# Side-chain swaps in a minibinder against a flavin-dependent oxidoreductase

The target is an LLM class flavin-dependent oxidoreductase from Alphaproteobacteria, possibly just one domain of it.

Target sequence: MPIASGRTIDMMAQYGLKAMVTLNGEKILDDVVRAFHDACHRHNRPTQLGEDMIWGAGVHLAETQEEAIRRLEPSHDERYKWFAPFGFVRYADEQGRTWGTPGAPSTVPTLREGVKQKAWFCGPAKEVIEGIKSIEARYPGLEDFMIHWAEGLPPHDFIEQLRWFAREVMPAFNRG

Starting binder: MKKGLNFIFPFKDKNGKEFPITLYNKNGKLKYLPLGEPEAPKDYKEALKLAKKIAKELMKENPDYTGYKIILI

The predicted pose of the binder on its target:
Amino acid sequence: MPIASGRTIDMMAQYGLKAMVTLNGEKILDDVVRAFHDACHRHNRPTQLGEDMIWGAGVHLAETQEEAIRRLEPSHDERYKWFAPFGFVRYADEQGRTWGTPGAPSTVPTLREGVKQKAWFCGPAKEVIEGIKSIEARYPGLEDFMIHWAEGLPPHDFIEQLRWFAREVMPAFNRG
Amino acid sequence: MKKGLNFIFPFKDKNGKEFPITLYNKNGKLKYLPLGEPEAPKDYKEALKLAKKIAKELMKENPDYTGYKIILI
């Protein structure tokens, strides 16, 4: 279940449910991870940071980051206009404010901002691996990653992205 | 140290229905997932069969992933 409020965070911790946080910028992700961790401890469920959480981010593989962004940017930016008023996709400004909240800038965040804030990983497999690992390293208890694909991909391109990710990205996360 | 990362793939079947596929890393511990499988719609059997086929294909290409679960969201 996506986490929308402090009461939702507390309920998930109380009932021992996995908390899901997806498509948020890394600052907002960190706030949610720490809030869930603290809530778990308040309910006598001591956890590591990221434990019992599902973290999700967008992924679009291409030969270069610029190619991935160019292909995805129109779809992302149009759909963000639709999702952002409901708080489903949140990027923070430099002051930690989420677009659409009181006092926040009026500019609509772009895919490039999402990539900058690690809500999307776009590019060749090596860069996607490095991006996911940079988040994974912060949260020693994190075990689950959900991949969000570009909306509007034809079915065969979606399957190709899925197979490409499984072939070129997943092996980097199993080094033991 | 790190037990590897489980991956959740938002899989689409041939009819456009979405069924998340979770692949479990061999070094990870299988824990219950709160996003469990609800009562299936009546065409669930065909969609599940396709999702299982895809999961097995992915595991063939990545033999360090030895378990899977399909979760309806």

All structures and binding effects described here are computer predictions, not laboratory measurements.

## Candidate 1

The binder receives leucine in place of Lys26, a loop residue with unknown contacts because the starting design cannot be placed reliably on the target. Predicted affinity decreases. Placement stays uncertain, offering no explanation, and the start remains the running best.

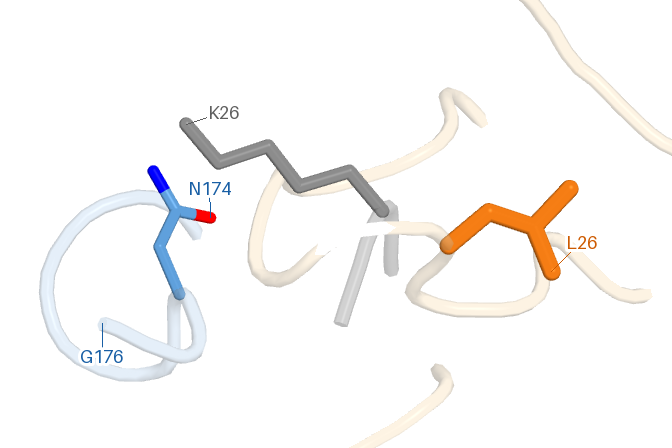
Leucine (new, orange) in place of Lys26 (old, gray), with target Asn174 and Gly176 (blue). Throughout, dashed lines are the polar contacts of just the one model drawn; the description keeps to bonds found in a majority of the models.

## Candidate 2

Three binder loop residues with no established contacts change: phenylalanine in place of Leu5, and tyrosine in place of both Lys31 and Leu35. Together they decrease predicted affinity. No credible binding mode emerges, and no single swap can be blamed.

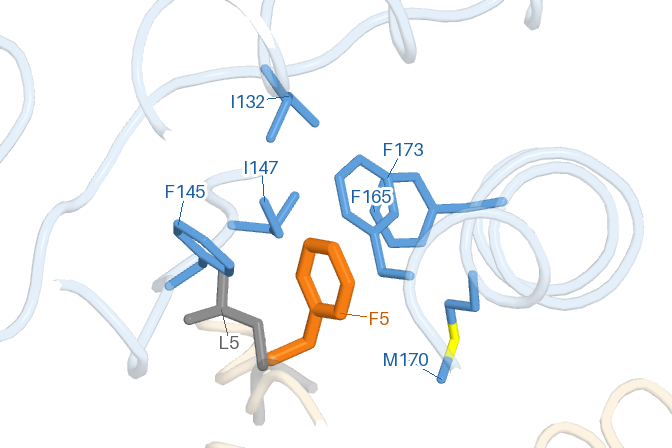
Phenylalanine in place of Leu5, the old binder overlaid on the new pose, with target Phe145, Phe165 and Phe173.

## Candidate 3

The binder's second strand takes leucine in place of Pro20, whose contacts are likewise unknown. Predicted affinity increases greatly, making this the running best.

Leu20 rests against target Met146. Proline lacks a backbone NH and fits poorly in many strands, so a better-formed sheet may matter more than this one contact.

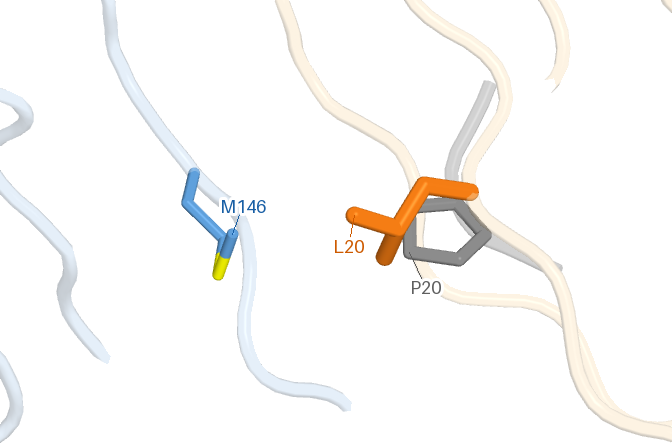
Leucine in place of Pro20, with target Met146.

## Candidate 4

Aspartate goes in place of Asn25, a binder loop residue that grazes target Phe173 and Asn174. The result is a large decrease in predicted affinity, and the binder's position becomes uncertain. The side chains are similar in size, so the added charge may be unfavorable in this background.

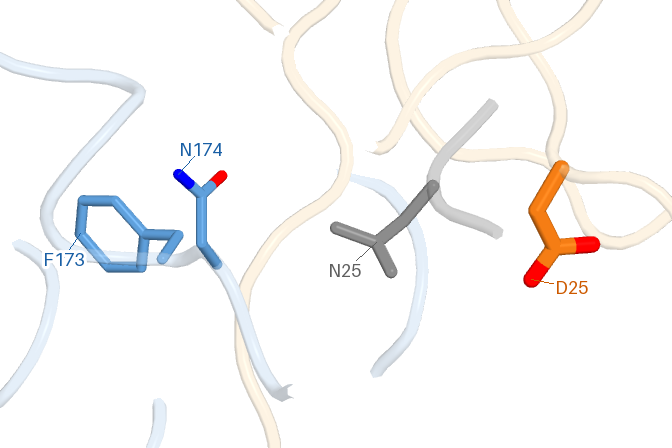
Aspartate in place of Asn25, overlaid on the earlier pose, with target Phe173 and Asn174.

## Candidate 5

The binder's first strand takes leucine in place of Phe11, which lies against Phe158 and Ile159 on a target helix. Predicted affinity is about the same, and the swap is not kept.

Leu11 touches only Phe158, while binder Leu5 gains a backbone hydrogen bond with target Phe173. A smaller hydrophobic side chain seems adequate here.

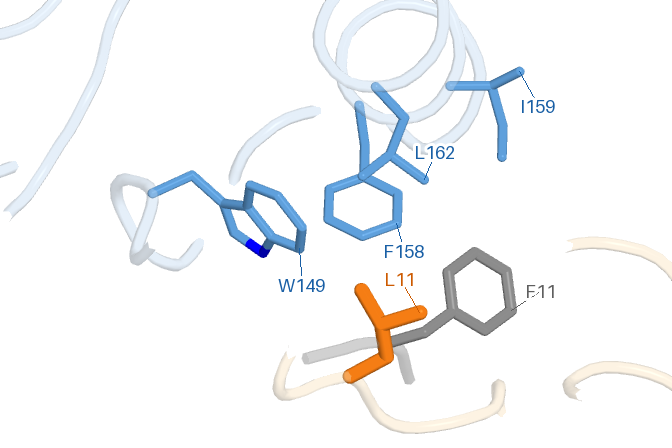
Leucine in place of Phe11, with target Trp149, Phe158, Ile159 and Leu162.

## Candidate 6

This candidate combines tyrosine in place of Pro10, leucine in place of Phe11 and phenylalanine in place of Tyr65. Binder Pro10 touches target Met146 and Ile147, and its backbone hydrogen-bonds to Trp149. Phe11 meets target Phe158 and Ile159, and loop residue Tyr65 meets target Met170.

Predicted affinity decreases sharply, leaving no dependable placement. Since Leu11 is tolerated alone, suspicion falls on the other swaps or the combination.

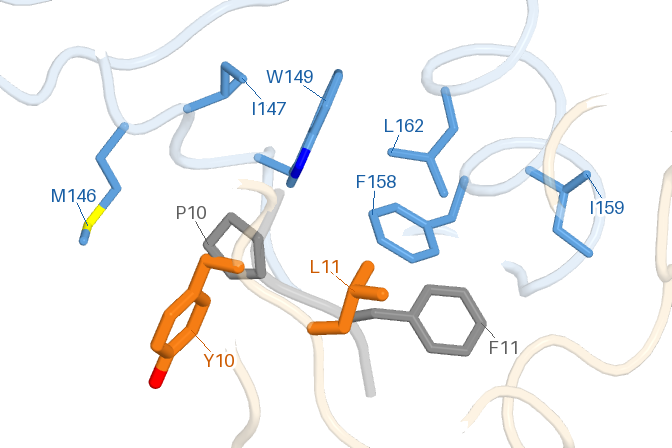
Tyrosine in place of Pro10 and leucine in place of Phe11, with target Met146, Trp149 and Phe158.

## Candidate 7

A binder loop takes asparagine in place of Asp64, which leans on target Asn174. Predicted affinity hardly moves, so the running best stands. Asn64 makes the same contact, suggesting that the charge is dispensable.

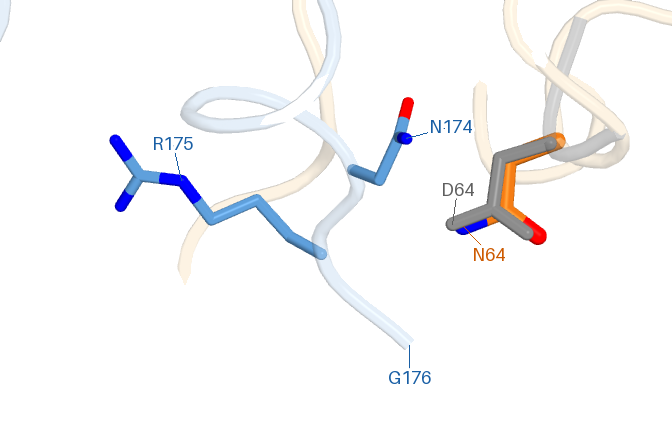
Asparagine in place of Asp64, with target Asn174, Arg175 and Gly176.

## Candidate 8

The swaps are asparagine in place of Ile8, isoleucine in place of Leu20 and arginine in place of Lys26. Binder Ile8 touches target Ile54 and Met146 and pairs its backbone with Phe145 and Ile147. Leu20 also touches Met146, while Lys26 has no lasting partner.

Predicted affinity decreases. Asn8 keeps the pairing and adds hydrogen bonds to target Asp144 and the Phe145 backbone, but loses target Ile54. Ile20 still reaches Met146, and Arg26 brushes target Arg175. Putting a polar amide on a hydrophobic patch is a plausible cost, though that swap is not isolated.

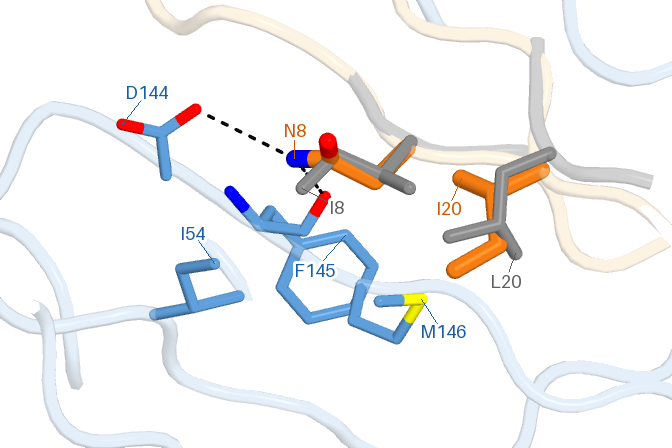
Asparagine in place of Ile8 and isoleucine in place of Leu20, with target Ile54, Asp144 and Met146.

## Candidate 9

The binder's second strand takes isoleucine in place of Thr22, which has no consistent target contact. Predicted affinity increases, and Ile22 joins Leu20 in the running best.

Ile22 has no steady partner either. Elsewhere, binder Leu5 gains target Leu142 and Asp144, binder Asn62 hydrogen-bonds to target Asn174, and Leu20 leaves target Met146. The benefit is probably indirect, perhaps through firmer packing within the binder.

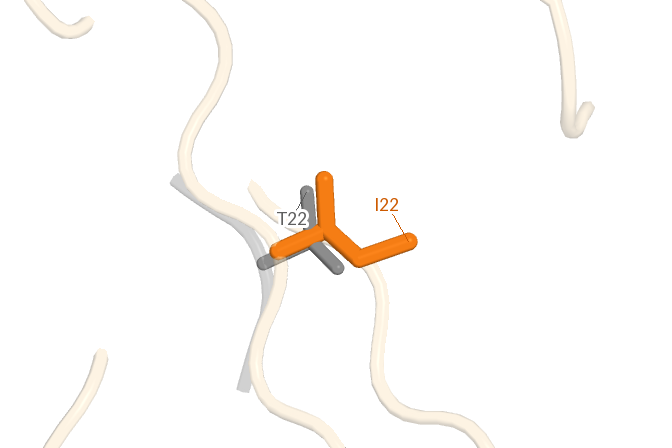
Isoleucine in place of Thr22, with no target residue near enough to draw.

## Candidate 10

Aspartate in place of Asn25 returns, where the asparagine now hydrogen-bonds to the backbone of target Phe173. Predicted affinity decreases steeply.

Asp25 instead contacts target Arg175 and bonds to its backbone, while binder Leu5 and Asn6 lose their packing against target Asp144. Aspartate lacks asparagine's donor group, and the accompanying rearrangement may be costly in this background.

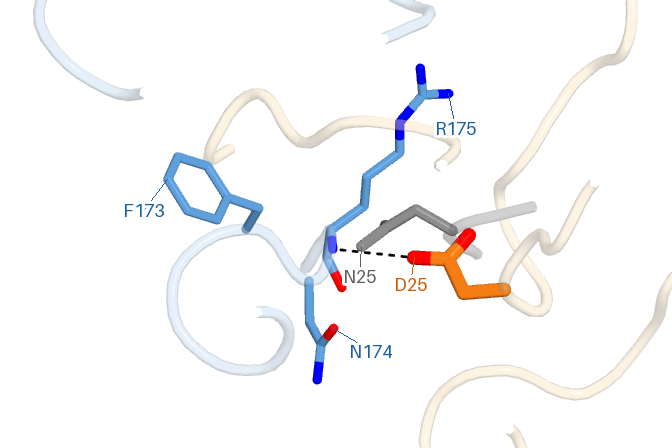
Aspartate in place of Asn25, with target Phe173, Asn174 and Arg175.

## Candidate 11

Here the binder has tyrosine in place of Lys3, methionine in place of Phe7 and glutamate in place of Pro10. Lys3 skims the target loop around Pro140, and Pro10 touches target Met146. Phe7 sits among target Phe145, Ile147, Phe165, Met170 and Phe173.

The trio decreases predicted affinity. Tyr3 grazes target Arg175, Glu10 adds a hydrogen bond to target His148, and Met7 keeps the same neighbors. Flexible methionine may fill this aromatic pocket less well, but the contacts do not settle the cause.

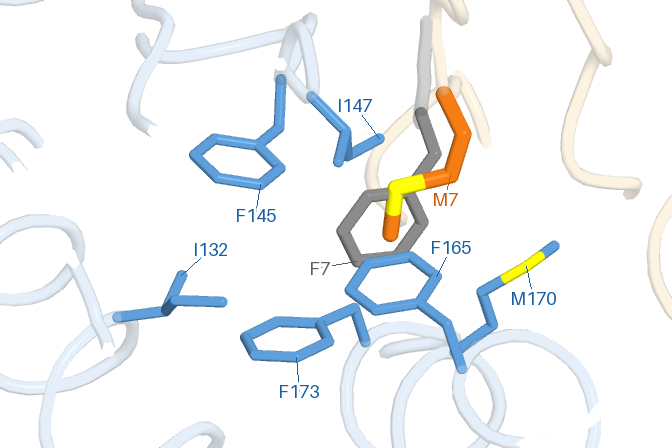
Methionine in place of Phe7, with target Phe145, Ile147, Phe165, Met170 and Phe173.

## Candidate 12

Isoleucine goes in place of Lys29, a binder loop residue that forms salt bridges with target Glu51 and Glu143. Predicted affinity holds steady, and the swap is dropped. Ile29 still touches Glu143 but cannot bridge, so those charge pairs probably contribute little net benefit.

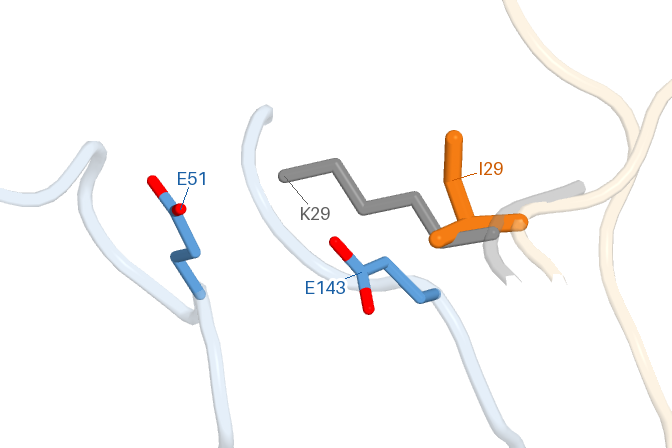
Isoleucine in place of Lys29, with target Glu51 and Glu143.

## Candidate 13

This candidate carries valine in place of Ile8, tyrosine in place of Lys31 and tyrosine in place of Glu57. Ile8 covers target Ile54 and Met146. Lys31 touches target Lys18 and forms a salt bridge with Asp52, while Glu57, on the binder's helix, bridges to target Arg163.

A large decrease in predicted affinity follows, with no trustworthy binding mode. Reduced strand packing and the removal of both charge pairs could each contribute.

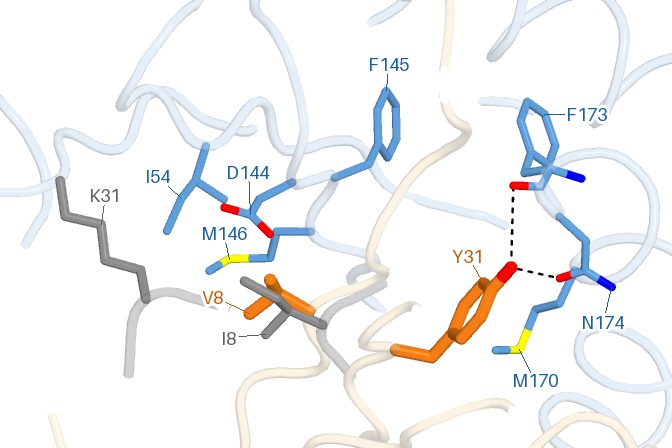
Valine in place of Ile8 and tyrosine in place of Lys31, with target Ile54, Phe145, Met146 and Phe173.

## Candidate 14

The swaps are leucine in place of Phe11, aspartate in place of Asn25 and alanine in place of Asn62. Phe11 touches target Phe158 and Ile159, and Asn25 bonds to the target's Phe173 backbone. Asn62, in a binder loop, touches target Met170 and hydrogen-bonds to Asn174 and the Ala166 backbone.

Predicted affinity increases, and all three swaps enter the running best. Leu11 keeps Phe158, Ala62 nestles against target Ala166 and Met170, and Asp25 now forms a salt bridge with target Arg175.

Tried alone, Leu11 is neutral and Asp25 harmful. The small alanine may let the binder settle so that aspartate's charge finds a partner, but Ala62 is never tested separately.

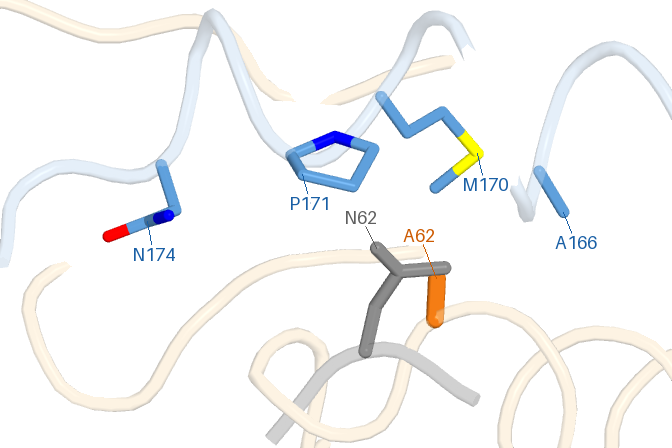
Alanine in place of Asn62, with target Ala166, Met170, Pro171 and Asn174.

## Candidate 15

The binder takes arginine in place of Ala62, which sits against target Ala166 and Met170. Predicted affinity decreases greatly, and the binder can no longer be positioned with confidence. A long, charged side chain probably does not fit so close to the target helix.

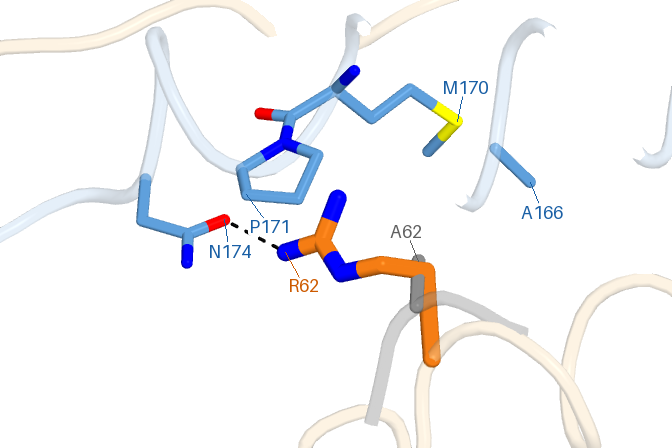
Arginine in place of Ala62, with target Ala166 and Met170.

## Candidate 16

Arginine goes in place of Lys3, a binder loop residue that touches target Glu136 and Pro140 and bonds to the backbones of Glu136 and Tyr139. Predicted affinity is essentially unchanged, so lysine stays.

Arg3 adds hydrogen bonds to the backbones of target Pro140 and Leu142. These may merely replace bonds to water.

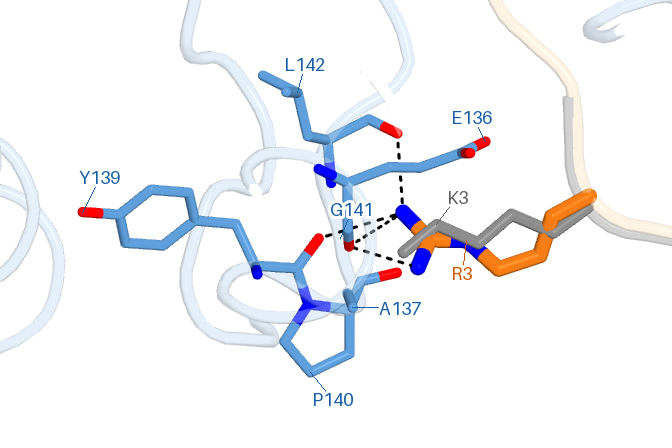
Arginine in place of Lys3, with target Glu136, Tyr139, Pro140 and Leu142.

## Candidate 17

The binder's second strand takes glutamine in place of Leu23, which presses against target Met170. Predicted affinity decreases sharply, and the placement becomes unreliable. A polar amide is likely a poor substitute in this hydrophobic contact.

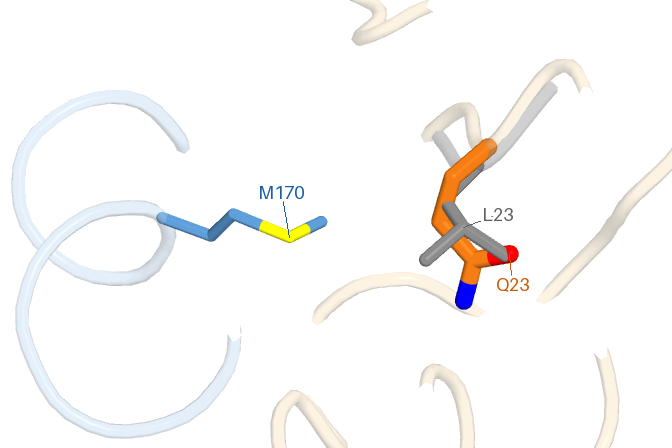
Glutamine in place of Leu23, with target Met170.

## What this target wants from a binder

Candidate 14 is the overall best, carrying Leu11, Leu20, Ile22, Asp25 and Ala62. Its interface is confidently modelled, and its predicted affinity is far above the start's.

Final binder: MKKGLNFIFPLKDKNGKEFLIILYDKNGKLKYLPLGEPEAPKDYKEALKLAKKIAKELMKEAPDYTGYKIILI

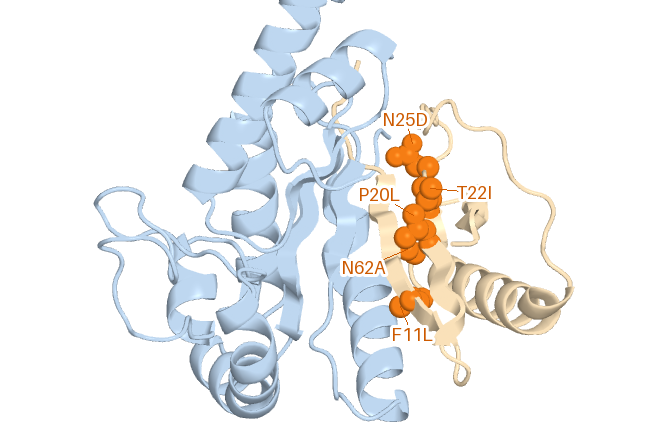
The final complex, with the target pale blue, the binder pale orange and side chains that differ from the start as orange spheres.

The predictions favor a binder strand whose Asn6 and Ile8 pair with the target backbone from Glu143 to Ile147. Hydrophobic side chains surround this pairing: aromatic Phe7 and Phe9 reach target Phe165 and Met170, Ile8 covers target Ile54 and Met146, and Leu23 meets target Met170. Binder position 11 accepts leucine or phenylalanine, while positions 20 and 22 favor hydrophobic residues suited to a strand, even without steady target contact.

At the edges, the favored design couples a small Ala62 with Asp25, which faces target Arg175. It also has salt bridges from binder Lys31, Glu57 and Glu61 to target Asp52, Arg163 and Arg167, respectively, though their separate worth is untested.

In the binder, the predictions argue against proline at 20, glutamine at 23, arginine at 62 and aspartate at 25 introduced alone. Less certainly, they discourage smaller or more polar side chains at 7 and 8.